An arginine at the end of a helix marks this site on the target, a YraN family protein from a Cloacimonadota bacterium. It offers both a charged side chain and backbone hydrogen-bonding groups to the binder, an antibody Fv with a heavy chain (HC) and a light chain (LC). All structures and binding outcomes here are computed predictions, and none has been measured.

Target: MINTVAKGTRKEKACADELEERGYITRKSIRVKYQKVDFFGFDVMALAKDGSHMLFVQVKSNRCDMKTRDAIKKLKLPPSIKKEIWIWKDRKYFIKEYYS

Starting antibody: VH: EVQLQESGPSLVKPSQTLSLTCSVTGDSVTSSEWSWIRKFPGNKLEYMGYINAFGSTLYHPSLKSRISITRDTSKNQYYLQLNSVTTEDTATYYCASLDQNVWGAGTTVTVSS VL: DIVLTQSPATLSVTPGDSVSLSCRASQSIFNNLHWYQQKSHESPRLLIKYAKKLESGIPSRFSGSGSGTDFTLSINSVETEDFGMYFCQQDYLRSWTFGGGTKLEIK

Computed backbone of the complex, before any changes:
């Protein structure tokens, strides 16, 4: 399979950049072999620099449907991994939803 | 452009419920996280809580037993209810979306006999 | 609860002075600290995000520094419109708290 490594989307980069401004180390999902390789369905993974927790972030443009919210709410992760949805509104700012 | 406007009574008697409305224009109340914040006499700010786009709420622990934040999607409004108020609840109340950096003008509520 | 302690409580200065306002967090909040200004009868105005990022439309005489637990808002050459209250605010891990505020007033 011919593989073209694609960069993350602009919204995923914007999310990762903001998390790094907040003091996280981030990794974004990438596209490999015409597939997106992600972190259990999340787009961005962030490690707190003190090692105390991680964030798994799903990034959406402008809106997020209830099916996505329900799926993330139901996904069970270790308590040290926090689940979030970031909605990039008009390419200007993120609205953030926190799922324990 | 998103705008927020608080409305409600300016005077509430002790032991009653304080009810405030935030009217949202320029965005849907279901597409963002919406907060209530108050400023006490003496210029202290307190984050009271939020309702997110999913309808889930988070409240300041000191208020958890008597606060409620709800919304009405058909009116594009969200609400604060604070039960069993005392004179210590006298404050200016703001609705806000911190992620959007948008604040209402605030409404001053006095709790007095 | 993450407590933010601001000092001094009041800072009296003459226009043209340069000043620094302190905010100390009770535990590390990394860069999750934001600075607001509030003048009488106005809503809070965001000046600085993430300790150091100047908001669009905010004059460059404002700057922020620090990380972890110790944060500073600096105003280089205070102007008459700068008098008012200054609050730090943190949002680390879904915990939203404000500092007690610093009043910047004319000497």
């Amino acid at each position: 399979m011919i593989n073209t490594v694609a960069k993350g989307t602009r919204k995923e980069k914007a999310c990762a950049d903001e998390l790094e401004e907040r003091g996280y180390i981030t990794r974004k999902s990438i596209r490999v072999k015409y597939q997106k390789v992600d972190f259990f369905g999340f787009d961005v993974m962030a490690l707190a620099k003190d090692g105390s927790h991680m964030l798994f972030v799903q990034v959406k443009s402008n809106r997020c449907d209830m099916k996505t919210r329900d799926a993330i709410k139901k996904l069970k992760l270790p308590p040290s991994i926090k689940k979030e949805i970031w909605i990039w509104k008009d390419r200007k700012y993120f609205i953030k939803e926190y799922y324990s | 452009e998103v705008q927020l406007q608080e409305s409600g009574p300016s005077l509430v008697k002790p032991s009653q419920t304080l009810s405030l409305t935030c009217s949202v224009t320029g965005d849907s109340v279901t597409s963002s996280e919406w907060s209530w914040i108050r400023k006490f006499p003496g210029n202290k700010l307190e984050y009271m809580g939020y309702i997110n786009a999913f309808g889930s709420t988070l409240y300041h622990p000191s208020l958890k037993s008597r606060i409620s934040i709800t919304r009405d999607t058909s009116k594009n409004q969200y609400y604060l209810q604070l039960n069993s108020v005392t004179t210590e609840d006298t404050a200016t109340y703001y609705c806000a979306s911190l992620d959007q950096n948008v604040w209402g003008a605030g409404t001053t509520v006095t709790v007095s006999s | 609860d993450i407590v933010l302690t601001q000092s001094p409580a009041t800072l009296s200065v003459t226009p043209g002075d340069s000043v620094s306002l302190s905010c100390r967090a009770s535990q590390s909040i990394f860069n999750n600290l934001h600075w607001y200004q509030q003048k009488s009868h106005e809503s809070p105005r965001l000046l600085i995000k993430y300790a150091k990022k100047l908001e669009s439309g905010i004059p460059s005489r404002f700057s922020g520094s620090g990380s972890g637990t110790d944060f500073t808002l600096s105003i280089n050459s205070v102007e008459t419109e700068d008098f008012g209250m200054y609050f730090c605010q943190q949002d680390y891990l879904r915990s939203w708290t404000f500092g007690g505020g610093t009043k910047l007033e004319i000497k």

Numbering runs sequentially along each chain, and residues without HC or LC belong to the target. Initially, LC Asn31, Asn32 and Tyr50 surround that arginine, Arg22, while the HC reaches the strand bearing Tyr93, Ile95 and Lys96. Each trial mutates the template, the best design up to that point.

## Trial 1: HC 33 and LC 30

The way I see it, HC Glu33 to Asp with LC Phe30 to Pro is a predicted loss for binding. In CDR-H1, Glu33 only grazes Ile95, Lys96 and Tyr98, whereas Phe30, in CDR-L1, rests against Gly23, Ala48, Lys49 and Asp50. The variant cannot be placed reliably on the target. Losing the ring may matter, but the two effects are inseparable. The template stays.

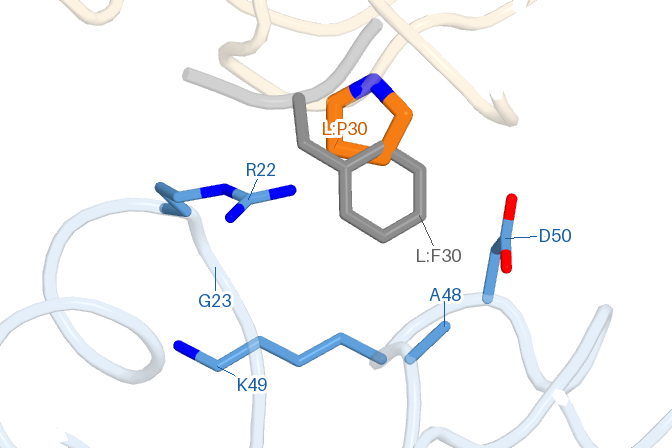
LC Phe30 to Pro beside Gly23, Ala48, Lys49 and Asp50, with the old side chain gray, the new one orange and target residues blue. These views use one predicted model apiece and draw its polar contacts as dashes; the text follows the consensus of the predictions, so the two can differ.

## Trial 2: LC 91 and 92

LC Asp91 to Gln with LC Tyr92 to Met is a computed loss for binding. These CDR-L3 mutations remove a negative charge at the edge of Arg22 and a ring lying against His53. No dependable arrangement of the complex emerges, and either could be responsible. Both are dropped.

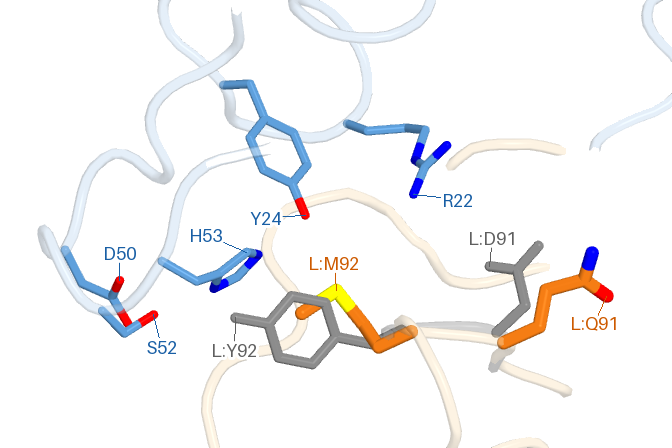
LC Asp91 to Gln and Tyr92 to Met, near Arg22 and His53.

## Trial 3: LC 91

The LC Asp91 to Glu variant looks like a worse binder than the template in the prediction. Glutamate keeps the charge and adds one methylene, yet the docking becomes uncertain. Aspartate's faint contact with Arg22 hardly explains this, though space may be tight. Aspartate stays.

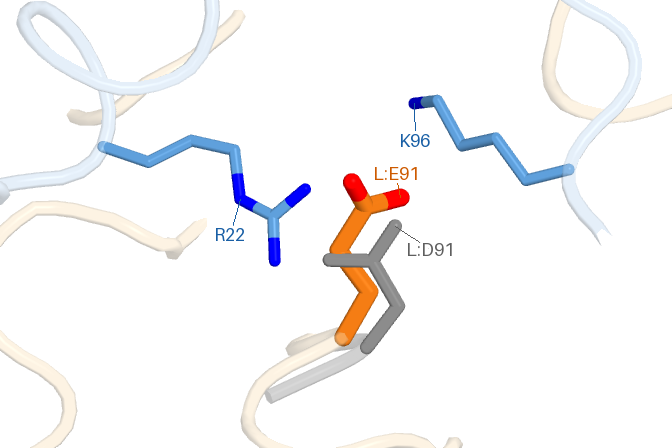
LC Asp91 to Glu, near Arg22 and Lys96.

## Trial 4: LC 30 and 53

For binding to the target, LC Phe30 to Ser with LC Lys53 to Tyr is predicted to be harmful. The pair gives up both the ring against Gly23 and Ala48 and a CDR-L2 salt bridge to Glu21. With no trustworthy model of the complex, neither loss can be singled out, and neither mutation is kept.

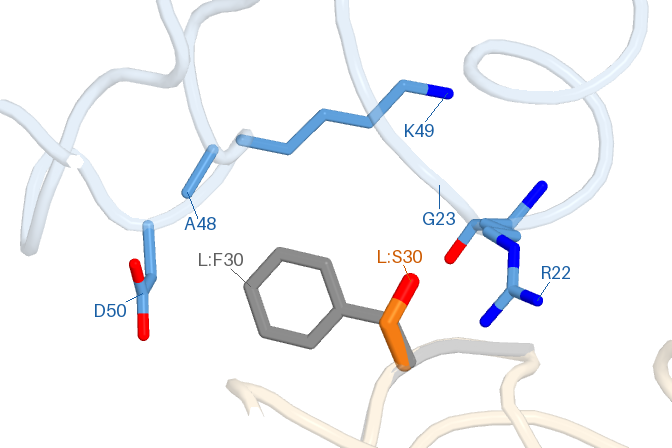
LC Phe30 to Ser, with the variant overlaid on the template's pose, near Gly23, Ala48, Lys49 and Asp50.

## Trial 5: HC 31 and 32

As I read the prediction, HC Ser31 to Trp with HC Ser32 to Phe is a non-event for binding. In CDR-H1, Ser31 skims Lys89 and Ile95, and Ser32 sits against Ile95. The new tryptophan covers Lys89, Asp90 and Tyr93, and the phenylalanine also meets Tyr93. However, the antibody moves, and HC Asp99 loses its salt bridge to Lys96. Gains and losses seem to cancel, and the serines stay.

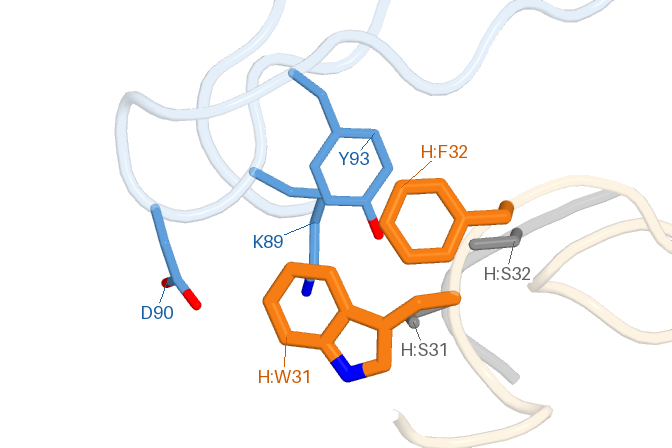
HC Ser31 to Trp and Ser32 to Phe, with the old binder overlaid on the new pose, near Lys89, Asp90 and Tyr93.

## Trial 6: LC 30

LC Phe30 to Tyr is an expected loss for binding. Adding just a hydroxyl to the ring leaves the antibody without a well-defined position. The patch around Gly23 and Ala48 may lack room for that group, or a partner to repay its burial. Phenylalanine stays.

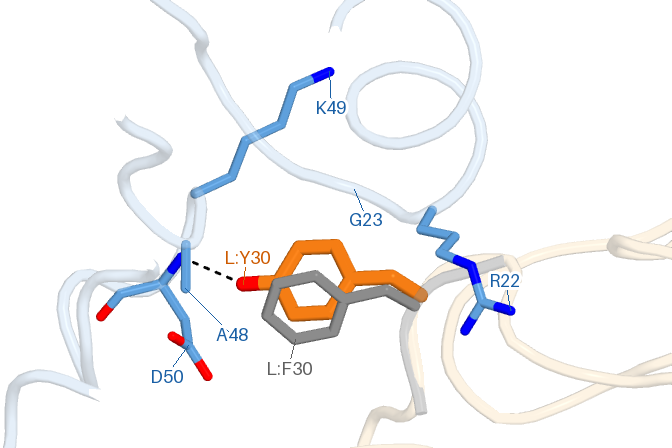
LC Phe30 to Tyr, near Gly23, Ala48, Lys49 and Asp50.

## Trial 7: LC 30

The LC Phe30 to Ser variant looks, by computation, like a weaker binder than the template. Its placement is unreliable even with LC Lys53 intact, so this half of trial 4 is damaging by itself. Small, polar serine probably cannot cover the surface that the ring does. It is discarded.

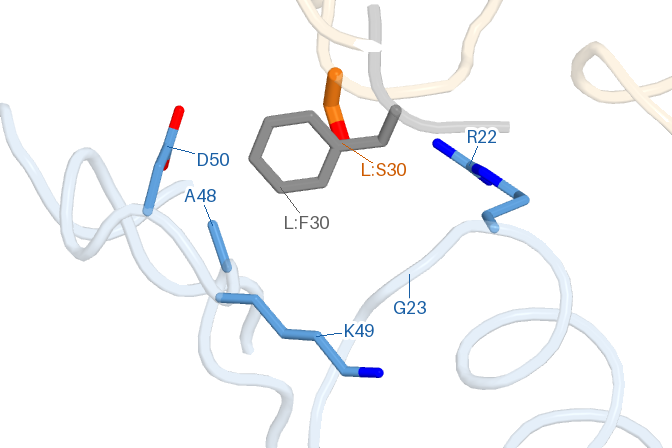
LC Phe30 to Ser, near Gly23, Ala48, Lys49 and Asp50.

## Trial 8: HC 53

For binding to the target, HC Ala53 to Pro is modelled as harmful. This CDR-H2 alanine only brushes Arg69 and Glu97, so lost contacts scarcely account for the variant's uncertain docking. Proline restricts the backbone and may distort the loop. Alanine stays.

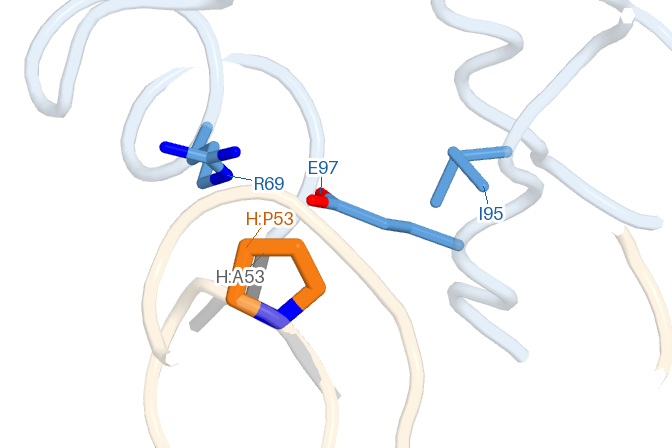
HC Ala53 to Pro, with the variant overlaid on the template's pose, near Arg69, Ile95 and Glu97.

## Trial 9: LC 31

The way I see it, LC Asn31 to Arg is a predicted gain for binding. Both residues hydrogen-bond to the Glu21 backbone and lean on Arg22; arginine adds contact with Gly23 but loses a main-chain bond to Arg22. The antibody resettles, bringing LC Phe30 against Tyr24 and the HC Ser31 backbone into a bond with Tyr93, while the HC Asp99 salt bridge breaks. The benefit may lie in this overall fit more than in the new charge. The variant becomes the template.

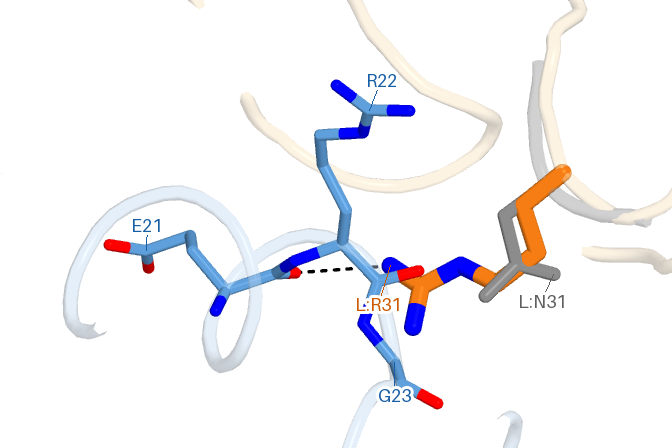
LC Asn31 to Arg, with the old binder overlaid on the new pose, near Glu21, Arg22 and Gly23.

## Trial 10: LC 94

LC Arg94 to Pro is predicted to be binding-neutral. The CDR-L3 arginine lies along Tyr98, whereas proline makes no lasting contact. LC Trp96 now meets Tyr98 and LC Tyr92 reaches Lys82, which may compensate. The template is unchanged.

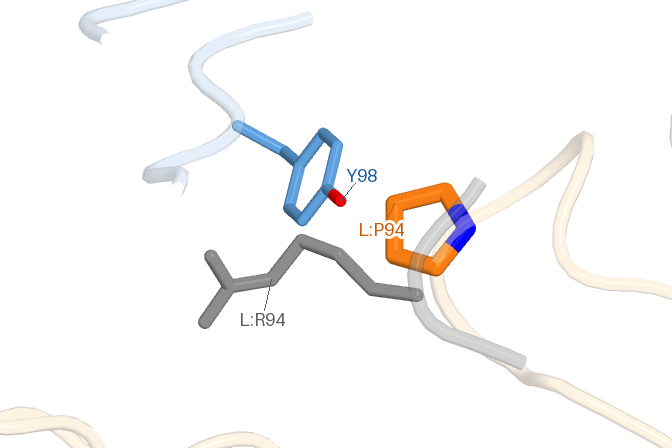
LC Arg94 to Pro, near Tyr98.

## Trial 11: LC 30

The LC Phe30 to Val variant looks like a poorer binder than the template in the model. The ring now spans Gly23, Tyr24, Ala48, Asp50 and His53, while valine yields no credible docking. Although nonpolar, valine is short and branches next to the backbone, so it probably lacks the reach. It is set aside.

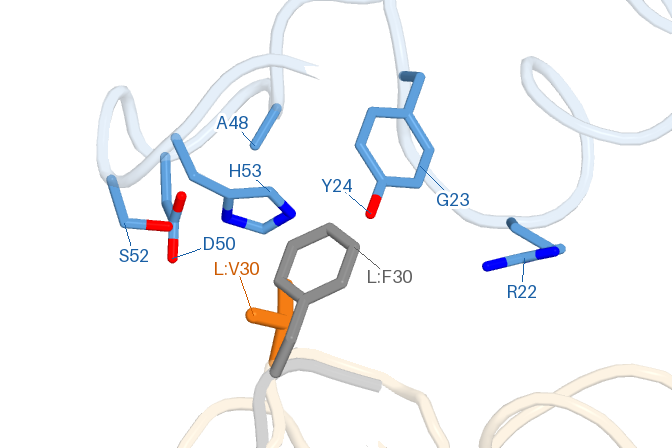
LC Phe30 to Val, with the variant overlaid on the template's pose, near Gly23, Tyr24, Ala48, Asp50 and His53.

## Trial 12: LC 30

For binding to the target, LC Phe30 to Leu is predicted to be highly beneficial. Leucine gives up His53 but keeps Gly23, Tyr24, Ala48 and Asp50. Next door, LC Arg31 gains a hydrogen bond to the Glu20 backbone and recovers the main-chain bond to Arg22. Longer than valine and less bulky than phenylalanine, leucine plausibly fills the patch while letting CDR-L1 settle against the helix end. This is the new template.

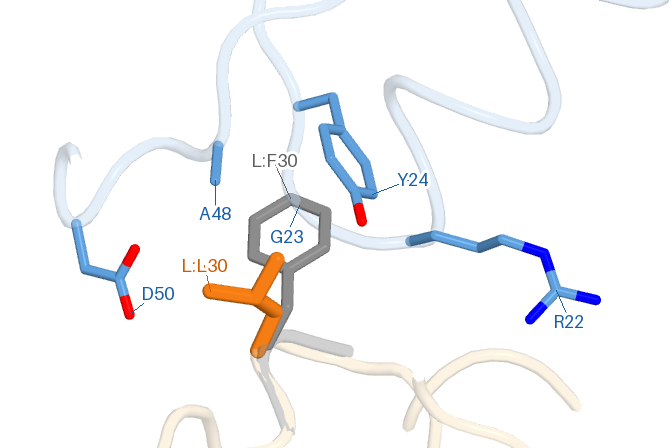
LC Phe30 to Leu, with the old binder overlaid on the new pose, near Gly23, Tyr24, Ala48 and Asp50.

## Trial 13: LC 96

To my eye, LC Trp96 to Leu is a computed non-event for binding. This CDR-L3 tryptophan only skims Tyr98, and leucine has no persistent target contact, so little appears to be at stake. Tryptophan stays.

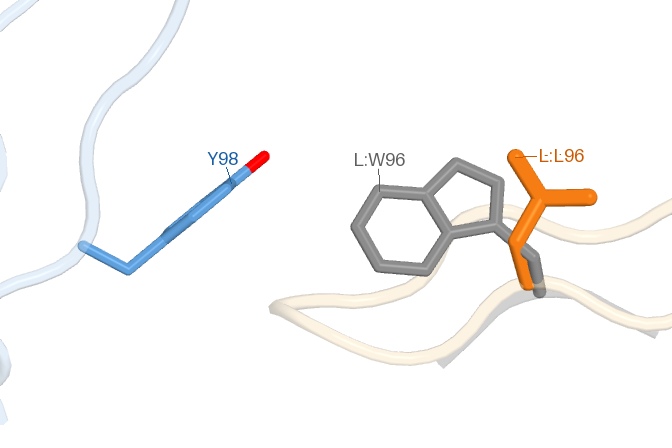
LC Trp96 to Leu, near Tyr98.

## Trial 14: HC 31 and 54

HC Ser31 to Gln with HC Phe54 to Lys is binding-neutral in the prediction. Glutamine trades serine's hydrogen bond to Lys89 for simple contact. In CDR-H2, lysine retains the ring's contacts with Arg69 and Glu97, loses Ile87 and hydrogen-bonds to Tyr99, but brings a positive charge near Arg69. These effects may offset one another, and neither mutation is kept.

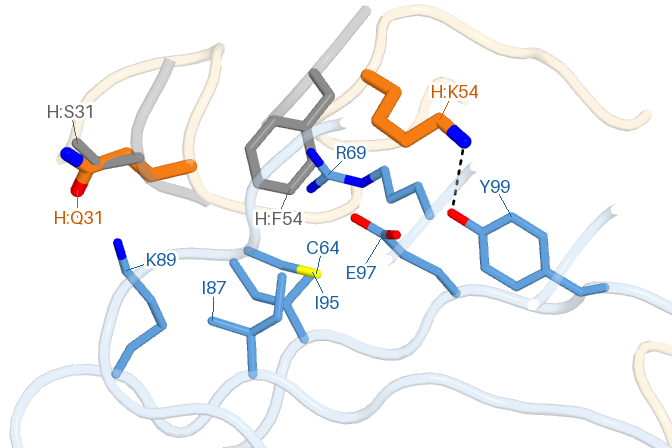
HC Ser31 to Gln and Phe54 to Lys, near Arg69, Ile87, Lys89, Glu97 and Tyr99.

## Trial 15: LC 30 and 32

The variant combining LC Leu30 to Val with LC Asn32 to Pro looks like a far worse predicted binder than the template. Valine makes only glancing contacts where leucine sat snugly. Asn32 hydrogen-bonds to both the backbone and side chain of Arg22; proline, with no hydrogen to donate, merely rests against Glu21 and Arg22. The antibody shifts, and LC Arg31 loses its bonds to Glu20 and Glu21. Both mutations may contribute, and both are dropped.

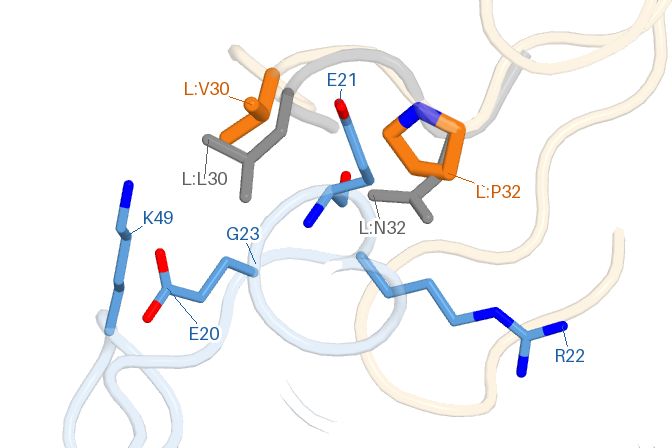
LC Leu30 to Val and Asn32 to Pro, with the old binder overlaid on the new pose, near Glu20, Glu21, Arg22 and Gly23.

## Trial 16: LC 50

For binding to the target, LC Tyr50 to Lys is expected to be very harmful. The CDR-L2 tyrosine hydrogen-bonds to Glu18 and lies across Glu18, Glu21 and Arg22. Lysine forms a salt bridge with Glu21 but sits near the like-charged Arg22, and the antibody moves, pulling LC Leu30 off Gly23 and Tyr24. The ion pair apparently cannot replace a ring that fits the helix face. Tyrosine stays.

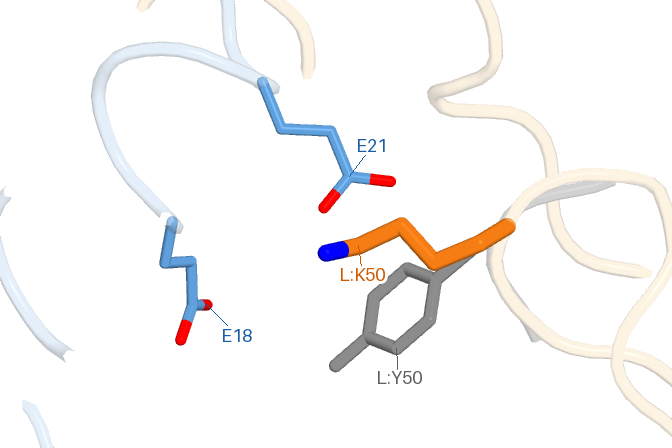
LC Tyr50 to Lys, with the old binder overlaid on the new pose, near Glu18 and Glu21.

## Trial 17: HC 54 and LC 92

The way I see it, HC Phe54 to Ser with LC Tyr92 to Leu is a modelled gain for binding. Serine keeps only Arg69 from the ring's contacts with Arg69, Ile87 and Glu97, and leucine just grazes Tyr24 and His53 where tyrosine leaned on His53. Meanwhile, HC Ser32 and Asp99 close onto Ile95, and Asp99 bonds to the Lys96 backbone. Less bulk may let the HC seat better, though neither mutation can be credited alone. Both enter the template.

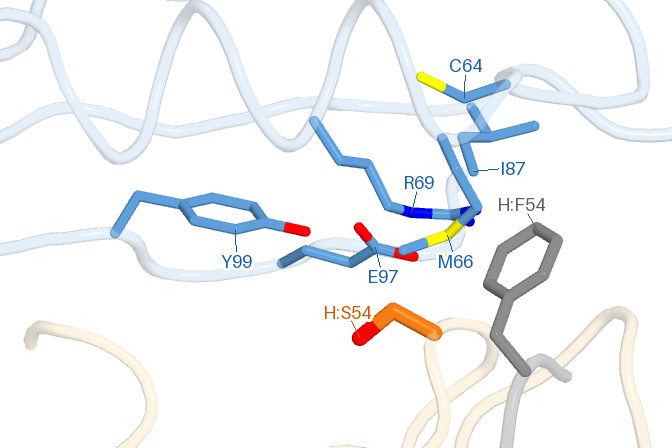
HC Phe54 to Ser, near Arg69, Ile87 and Glu97.

## Trial 18: LC 31

LC Arg31 to Asn is computed to be binding-neutral. Restoring asparagine preserves the bonds to the Glu21 and Arg22 backbone, loses the one to Glu20, and removes a positive charge near Lys49. Arginine's earlier advantage therefore seems to depend on its surroundings. The template keeps it.

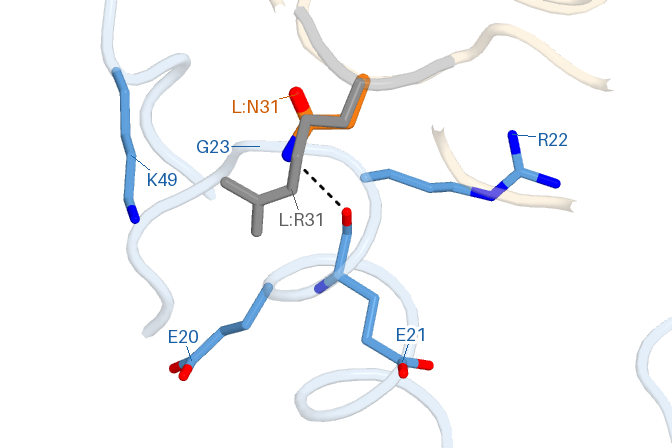
LC Arg31 to Asn, near Glu20, Glu21, Arg22 and Lys49.

## The final design

The best design comes from trial 17 and carries HC Phe54 to Ser, LC Phe30 to Leu, LC Asn31 to Arg and LC Tyr92 to Leu. It is predicted to bind far better than the starting antibody, with a confidently modelled interface.

Final antibody: VH: EVQLQESGPSLVKPSQTLSLTCSVTGDSVTSSEWSWIRKFPGNKLEYMGYINASGSTLYHPSLKSRISITRDTSKNQYYLQLNSVTTEDTATYYCASLDQNVWGAGTTVTVSS VL: DIVLTQSPATLSVTPGDSVSLSCRASQSILRNLHWYQQKSHESPRLLIKYAKKLESGIPSRFSGSGSGTDFTLSINSVETEDFGMYFCQQDLLRSWTFGGGTKLEIK

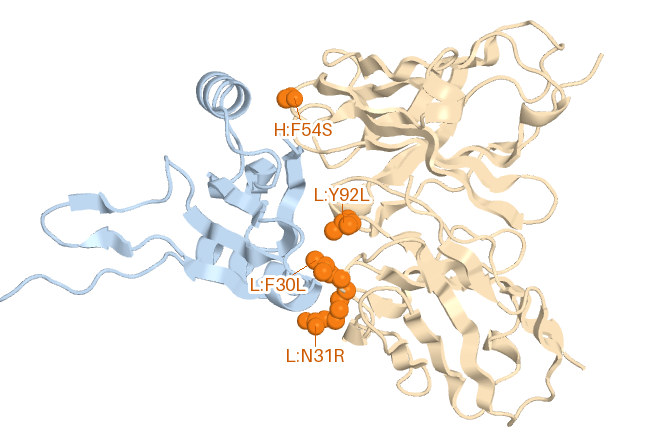
The whole final complex, with the target pale blue, the binder pale orange and side chains that differ from the start as orange spheres.

The predictions favor a close fit around the Arg22 helix end. LC 30 does best with leucine, a nonpolar side chain of moderate reach, against Gly23, Tyr24, Ala48 and Asp50. LC 31 bonds to the target backbone, with arginine or asparagine serving equally in the final setting. LC Asn32 hydrogen-bonds to Arg22, LC Tyr50 covers the helix face, and LC Asp91 and Lys53 form salt bridges with Arg22 and Glu21.

Along the strand, the modelled interface rests on HC Ser32 against Ile95, HC Asp99 pairing with Lys96, and HC Gln100 bonding to Tyr93. The predictions favor HC Ser54 and LC Leu92 as a pair, and tolerate substitution at LC 94 and 96. They argue against serine, valine or tyrosine at LC 30, lysine at LC 50, glutamate at LC 91 and proline at HC 53, and give reason for caution with proline at LC 30 or 32, tried only alongside other mutations.